# A nanobody against a LexA repressor DNA-binding domain

The target, a LexA repressor DNA-binding domain-containing protein from Phyllobacterium, presents helices and a short loop where nonpolar side chains mingle with charged ones. A binder must cover the greasy parts without stranding a charge away from water. All structures and binding effects here are computed estimates, still to be confirmed by experiment.

Target sequence: MFENDEIEERAKRLIAASPALAREIVRQYDPKPKRLTERQQQALDLLKAYQDEQNGDPLTYKEAAEALGCSSTAAFYMLHRLQARGHVEIEPHQRRSIILKAA

Starting nanobody: QVQLQESGGGLVQAGGSLRLSCTVSGRISRFSTMGWFRQAAGKGREFVAAMDSFFESTYHTDSVKGRFTISKDSAKNTMYLQMNSLKPEDTAVYYCAHMNGAFNPDSPELYKNWGQGTQVTVSS

Predicted starting complex, target first:
């Protein structure tokens, strides 16, 4: 049976032999952000507008709650929904942990 | 610093109308909400109506829907509450207030700046 390195090398050769397959594999491993509900889109729009009024740094949870106009708990759940759909990245254990992804 | 000043309160007969004004001084985010709250004697502050500037949406508590209308005049930095078909139970001190964002405009704890209040008294 093949070792893990050999399996990886075979995958690279398959990708190199098919540009269409390569594009599809990149799509799957770095998928585009998923569609948002209307409420989730409103949240993202508010967060981006708030960040633009600031200096463009990643937001804190407190700043995100203020930008949305909701409790810290509601902001937490909304941010995780946005992350699950690929629009937000949350860095664990960082004060400024909320990174809004470009479209 | 944001400062808010209410005016337009007074005594009115039931069925009558009043228009409250809230004049804003200082800088506020264009992505914020202005709200009206009221406090009757012996009670907590109750949400009445709000308007957010980002989505341009208005919100009213059920007991005033259809009777009260919130509006603004951006050139004068003034928000209004038109109160029609007033009832004795509308008697309260009315406060305008300001918060960032738009999502929970009925939560008084989210509002950072408050006016001093204006008394509205509706006699039967």
């Amino acid at each position: 049976m093949f070792e893990n390195d050999e399996i990886e090398e075979r995958a690279k050769r398959l990708i190199a032999a098919s540009p269409a397959l390569a594009r599809e594999i990149v799509r799957q491993y770095d998928p585009k952000p998923k569609r948002l509900t209307e409420r989730q889109q409103q949240a993202l729009d508010l967060l981006k507008a708030y960040q633009d009024e600031q200096n463009g740094d990643p937001l804190t949870y407190k700043e995100a709650a203020e930008a949305l106009g909701c409790s810290s708990t509601a902001a937490f759940y909304m941010l995780h929904r946005l992350q699950a759909r690929g629009h937000v990245e949350i860095e664990p254990h960082q004060r400024r942990s909320i990174i809004l992804k470009a479209a | 610093q944001v400062q808010l000043q209410e005016s337009g309160g007074g005594l009115v007969q039931a069925g009558g109308s009043l228009r409250l004004s809230c004049t804003v001084s200082g800088r506020i985010s264009r992505f914020s909400t202005m709200g009206w709250f009221r406090q009757a004697a012996g009670k907590g502050r109750e949400f009445v109506a709000a308007m957010d500037s980002f989505f341009e949406s208005t919100y009213h508590t059920d007991s005033v829907k259809g009777r009260f209308t919130i509006s603004k005049d951006s050139a004068k930095n003034t928000m209004y509450l038109q109160m029609n078909s007033l009832k004795p139970e509308d008697t309260a001190v009315y406060y305008c207030a300001h918060m960032n964002g738009a999502f929970n405009p009925d939560s008084p704890e989210l509002y950072k700046n408050w006016g001093q209040g204006t008394q509205v008294t509706v006699s039967s």

Numbering runs sequentially along each chain, not by an antibody scheme. A script chose the mutations, always in the nanobody, and each trial was compared with the baseline, the best design up to that point.

## Trial 1

G101T + F103V changed CDR3. G101 grazed target residues E66 to G69, while F103 packed against target R39, Q42, A43, L46 and L68 and made backbone hydrogen bonds.

Predicted affinity fell sharply, and no reliable pose emerged. Valine may be too small to replace the ring, or threonine may crowd the loop.

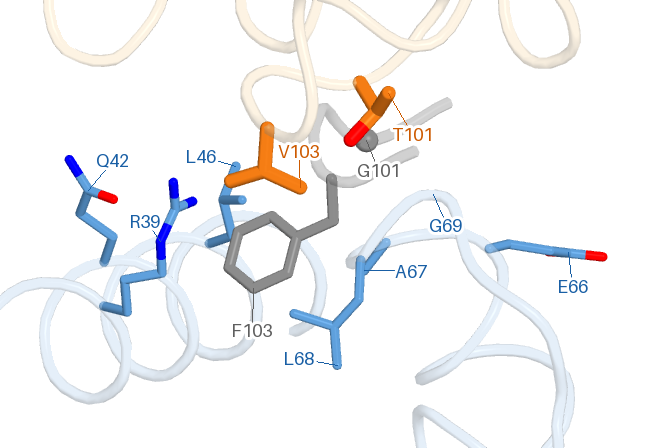
F103V and G101T near target R39, L46 and L68, with old side chains gray, new ones orange and target residues blue. Throughout, dashed lines are the polar contacts of just the one model drawn; the text counts only contacts that most of the models share.

## Trial 2

In M99V + G101S + N104R, M99 had rested on target G69, G101 had lain lightly alongside, and N104 had touched target C70 and bonded to G69 backbone to backbone.

The combination was computed to be strongly unfavorable. Its placement was uncertain, so no single cause could be identified.

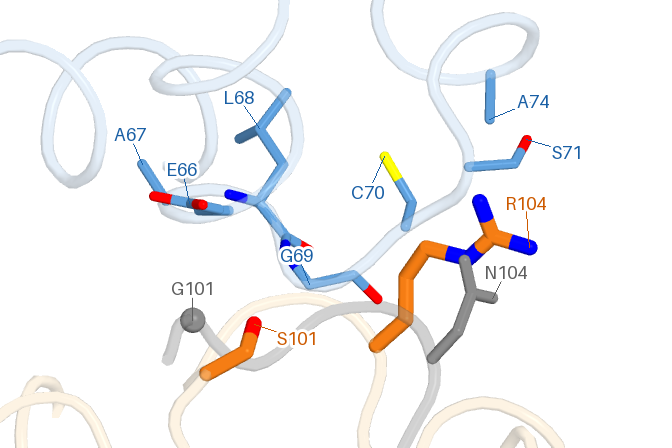
G101S and N104R beside target E66 through S71.

## Trial 3

R30K + L110S altered a CDR1 arginine that brushed target E53 and a CDR3 leucine packed on target C70.

Predicted affinity was much lower. K30 still brushed E53, but S110 made no lasting contact. N100 gained packing on target E66, while N104 lost its hold on target G69 and C70, and F103 its bond to target R39. Removing the leucine may have loosened CDR3.

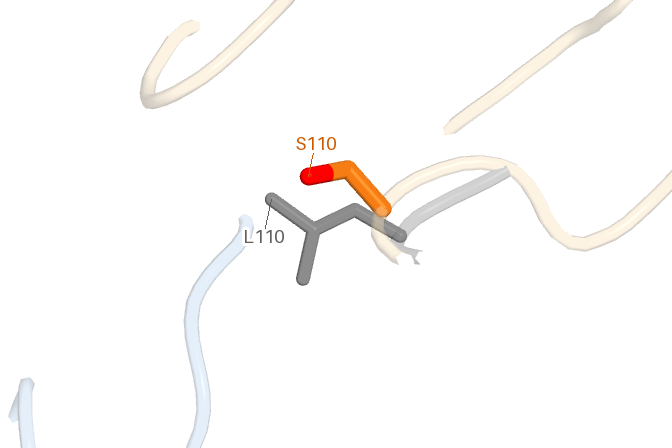
L110S, with the old binder overlaid on the new pose and no target residue near enough to draw.

## Trial 4

F31W + N100H replaced a CDR1 ring lying on target A49 and E53, and a CDR3 asparagine just reaching target Y50, E66 and G69.

The pair was expected to hurt considerably, and the complex could not be modelled with confidence. Either larger side chain might have been hard to accommodate.

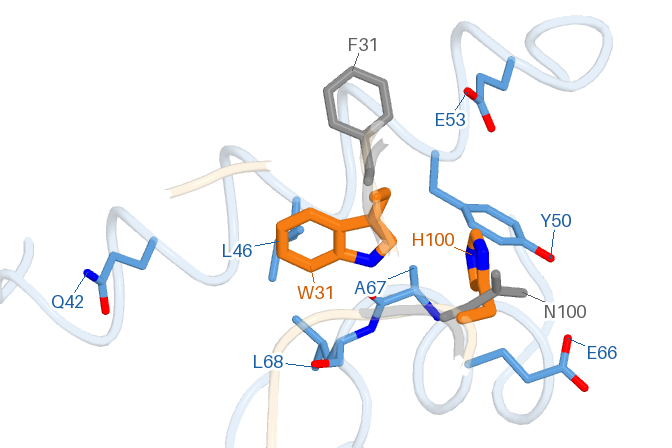
F31W and N100H overlaid on the baseline pose near target Y50, E53 and E66.

## Trial 5

R30Y + N100L + A102P changed the lightly engaged R30 and N100, along with A102, whose backbone hydrogen-bonded to that of target L68.

Predicted affinity dropped steeply, with no dependable pose. Proline lacks an amide hydrogen and restricts the backbone, so it could have disrupted this pairing, though it was not tested alone.

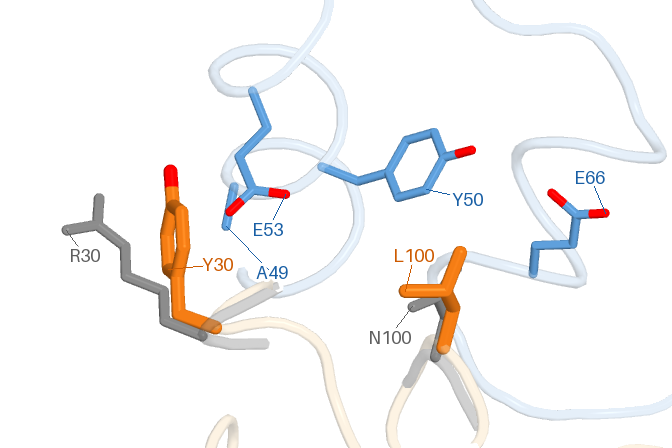
R30Y and N100L overlaid on the baseline pose near target Y50, E53 and E66.

## Trial 6

D52E + N100R involved a CDR2 aspartate with no steady target contact and the asparagine at the edge of target Y50, E66 and G69.

Predicted affinity rose, and this became the baseline. R100 hydrogen-bonded to target Y50 and formed a salt bridge with E66, while E52 stayed out of contact. Binder R30 gained a salt bridge to target E53, and G101 a backbone bond to E66, although some other CDR3 contacts were lost. A long cation reaching an acidic patch is the likeliest explanation, but D52E may have contributed.

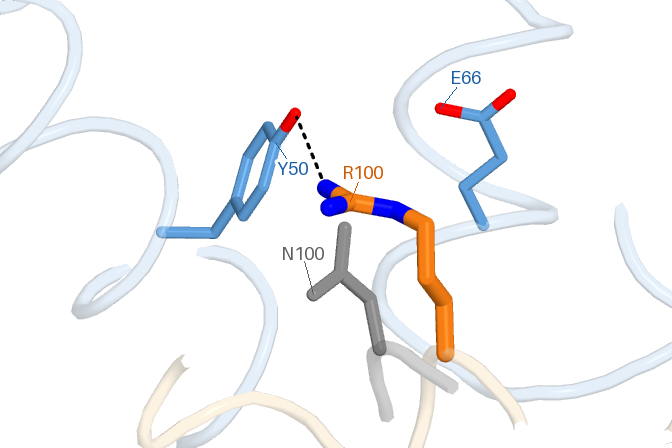
N100R with target Y50 and E66.

## Trial 7

R30K + F54W + F103L touched all three CDRs. R30 had paired with target E53, F54 had covered target D45, L46 and A49, and F103 had packed on target R39, Q42, A43 and L68.

These mutations were expected to reduce affinity greatly. No trustworthy pose was found; resizing two packed rings at once may have spoiled the fit.

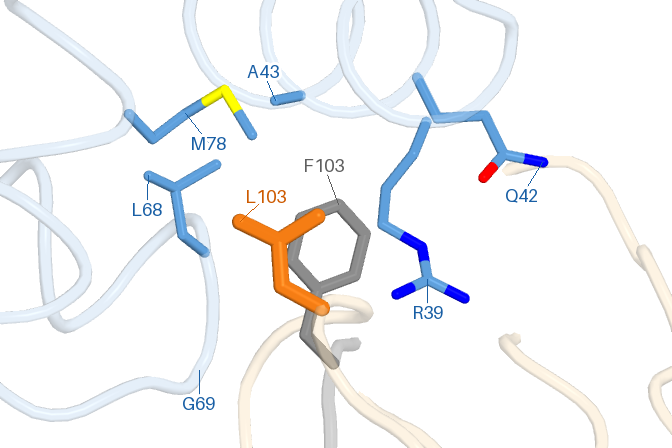
F103L among target R39, Q42, A43 and L68.

## Trial 8

F55L + F103N + L110M exchanged CDR2's F55, which lay on target Q42, together with F103 in its site beside target L68 and L110 on target C70.

The result was computed to be highly unfavorable, and the binder's position was unresolved. Small, polar asparagine would probably replace little of the ring's packing.

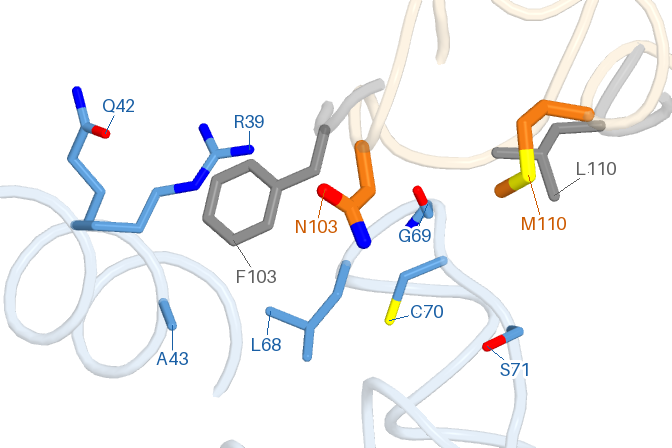
F103N and L110M overlaid on the baseline pose near target R39, L68 and C70.

## Trial 9

F103M + L110Q revisited the ring beside target A43 and L68 and the leucine on target C70.

Predicted affinity was far lower, without a credible pose. Methionine is nonpolar but flexible, so ring shape may matter, although the polar glutamine could equally be responsible.

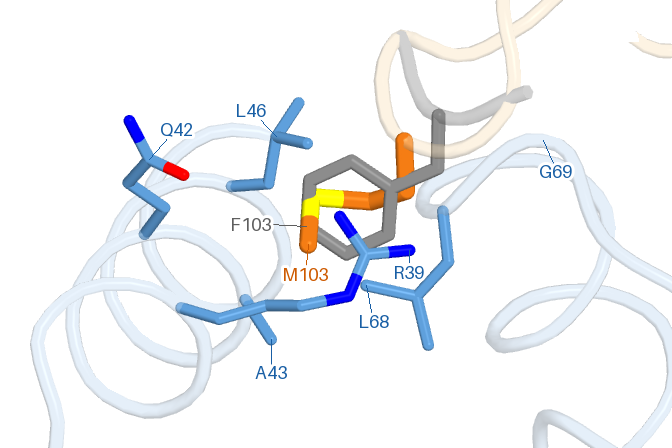
F103M near target R39, Q42, L46 and L68.

## Trial 10

S29V + F54Y changed a CDR1 serine, by now without steady target contact, and the ring over target D45, L46 and A49.

The pair was expected to enhance affinity and was carried forward. V29 packed on target E53, while Y54 hydrogen-bonded to target D45 and packed on Q42, D45 and L46. Binder R30 lost its salt bridge as F31 shifted from target Y50 and E53 toward D45. Either the added packing or the new hydrogen bond could explain the gain.

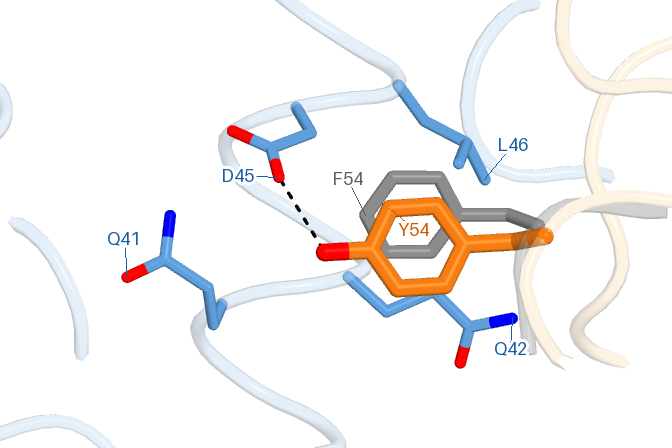
F54Y near target Q42, D45 and L46, with the old binder overlaid on the new pose.

## Trial 11

Y54F + R100K removed the hydroxyl bonded to target D45 and replaced an arginine that now packed on target Y50 and E66 and paired with E53.

Predicted affinity fell a long way, and the pose became uncertain. Lysine keeps the charge but lacks arginine's broad, flat hydrogen-bonding group, which may matter here. The lost hydroxyl was another candidate.

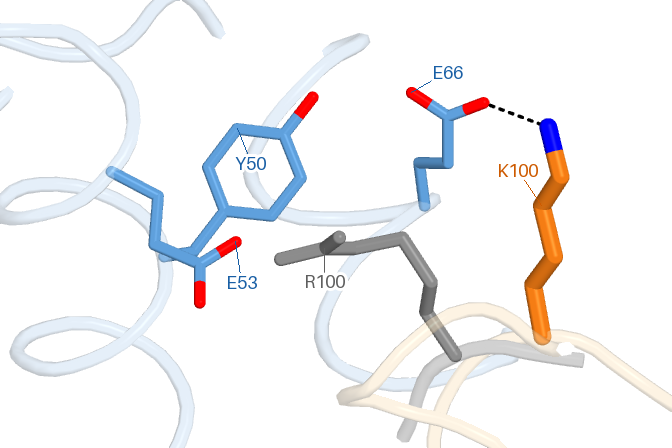
R100K near target Y50, E53 and E66.

## Trial 12

M99K + N104D put charges at the methionine resting on target G69 and the asparagine holding target G69 and C70.

Predicted affinity was essentially unchanged, so the baseline stayed. K99 hydrogen-bonded to the G69 backbone, but D104 only skimmed the target loop, and F103 lost its backbone bond to G69. Gains and losses may have cancelled.

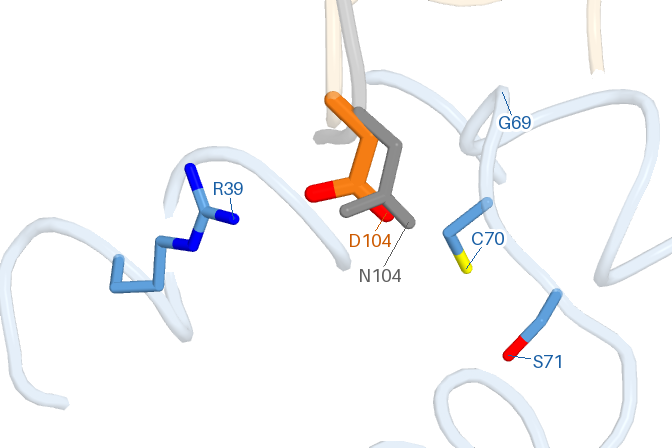
N104D beside target G69, C70 and S71.

## Trial 13

In F31L + Y54F + M99K, F31 had covered target D45, L46 and A49, Y54 had bonded to D45, and M99 had rested on target G69.

Predicted affinity was higher, making this the baseline. L31 packed on target A49 and Y50, F54 returned to D45, L46 and A49, and K99 bonded to the G69 backbone. Binder F55 and A102 gained packing on target L46, perhaps because the smaller leucine let the loops settle differently. No mutation could be credited alone, but the hydroxyl was dispensable here, casting more suspicion on R100K in trial 11.

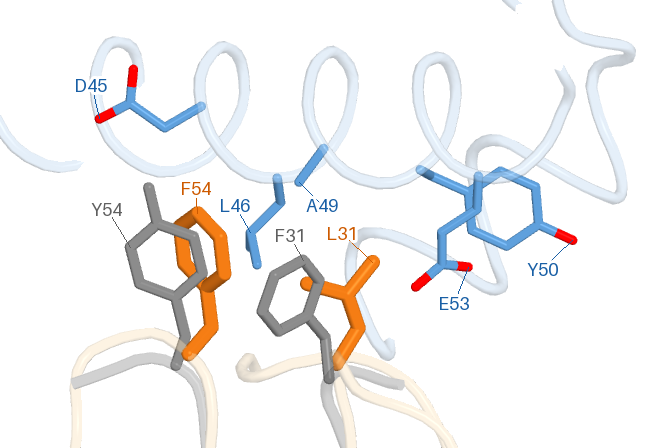
Y54F and F31L near target D45, L46, A49 and Y50, with the old binder overlaid on the new pose.

## Trial 14

R100H + F103Q replaced the arginine bridging target E53 and E66 and the ring packed from target R39 to L68.

This was expected to hurt badly, and no convincing pose remained. Shorter, mostly neutral histidine probably could not span both glutamates, and glutamine offers little nonpolar surface.

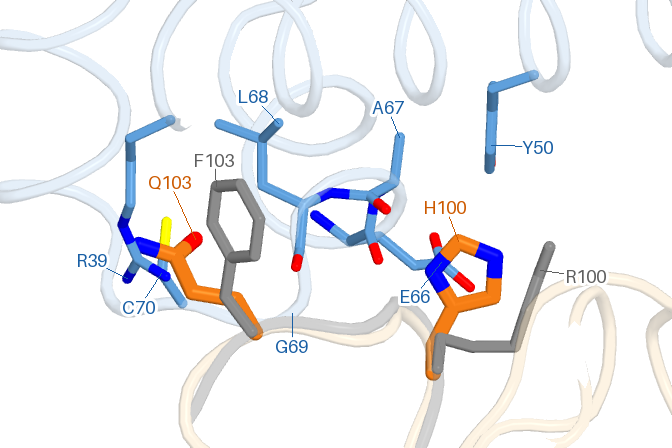
F103Q and R100H overlaid on the baseline pose near target R39, Y50, E66 and L68.

## Trial 15

R30H + R100V + F103W changed R30, barely in reach of target E53, plus the same bridging arginine and packed ring.

The trio was computed to be very unfavorable, with no settled pose. Valine cannot form salt bridges, and tryptophan may be too bulky.

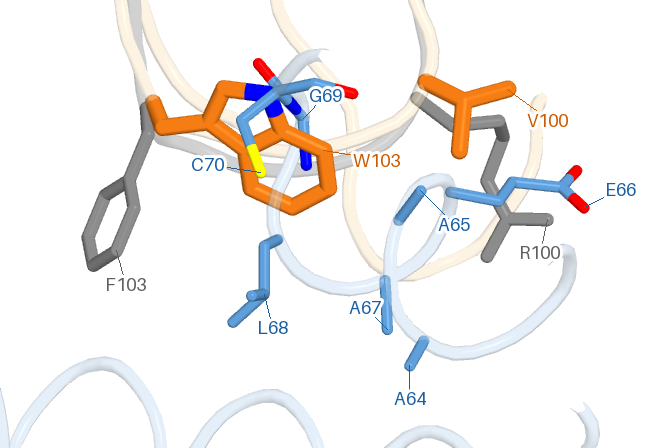
F103W and R100V overlaid on the baseline pose near target E66, L68 and G69.

## Trial 16

L31M + A102L altered the leucine on target A49 and Y50 and the alanine that touched target L46 and bonded to the L68 backbone.

Predicted affinity fell markedly, leaving the binding geometry undetermined. Leucine may not fit where alanine sat, though methionine's role was not separable.

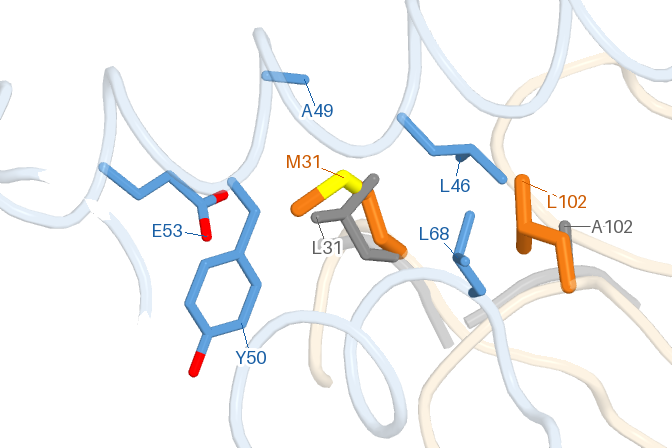
L31M and A102L near target L46, A49, Y50 and L68.

## What this target wants from a binder

The best design came from trial 13 and carried S29V + F31L + D52E + M99K + N100R. Its interface was confidently modelled, and its predicted affinity was far higher than at the start.

Final sequence: QVQLQESGGGLVQAGGSLRLSCTVSGRIVRLSTMGWFRQAAGKGREFVAAMESFFESTYHTDSVKGRFTISKDSAKNTMYLQMNSLKPEDTAVYYCAHKRGAFNPDSPELYKNWGQGTQVTVSS

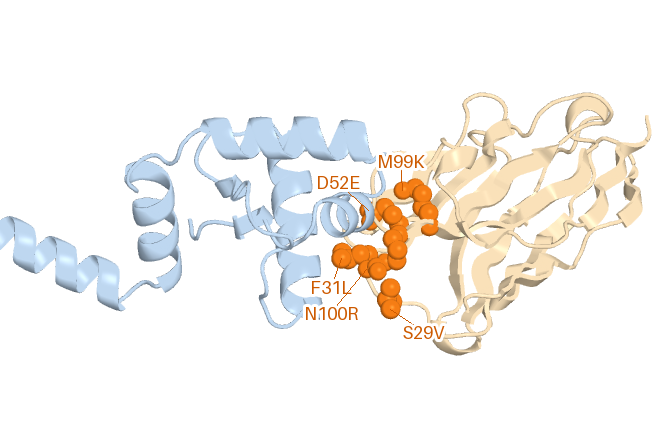
The final complex, with the target pale blue, the binder pale orange and side chains that differ from the start as orange spheres.

The predictions favor nonpolar cover for the target helix around L46 and A49: leucine at binder position 31, phenylalanine or tyrosine at 54, and phenylalanine at 55. In CDR3, they favor R100 against target E53 and E66, small G101 and A102 pairing with the target backbone, F103 packed among target R39, Q42, A43, L46 and L68, and L110 on target C70. Lysine at 99 suits the backbone of target G69, although its separate benefit is unproven.

They argue against replacing F103, R100 or L110, or enlarging residues 101 and 102. Every such variant had much lower predicted affinity, but each carried other mutations too, so these preferences remain inferences.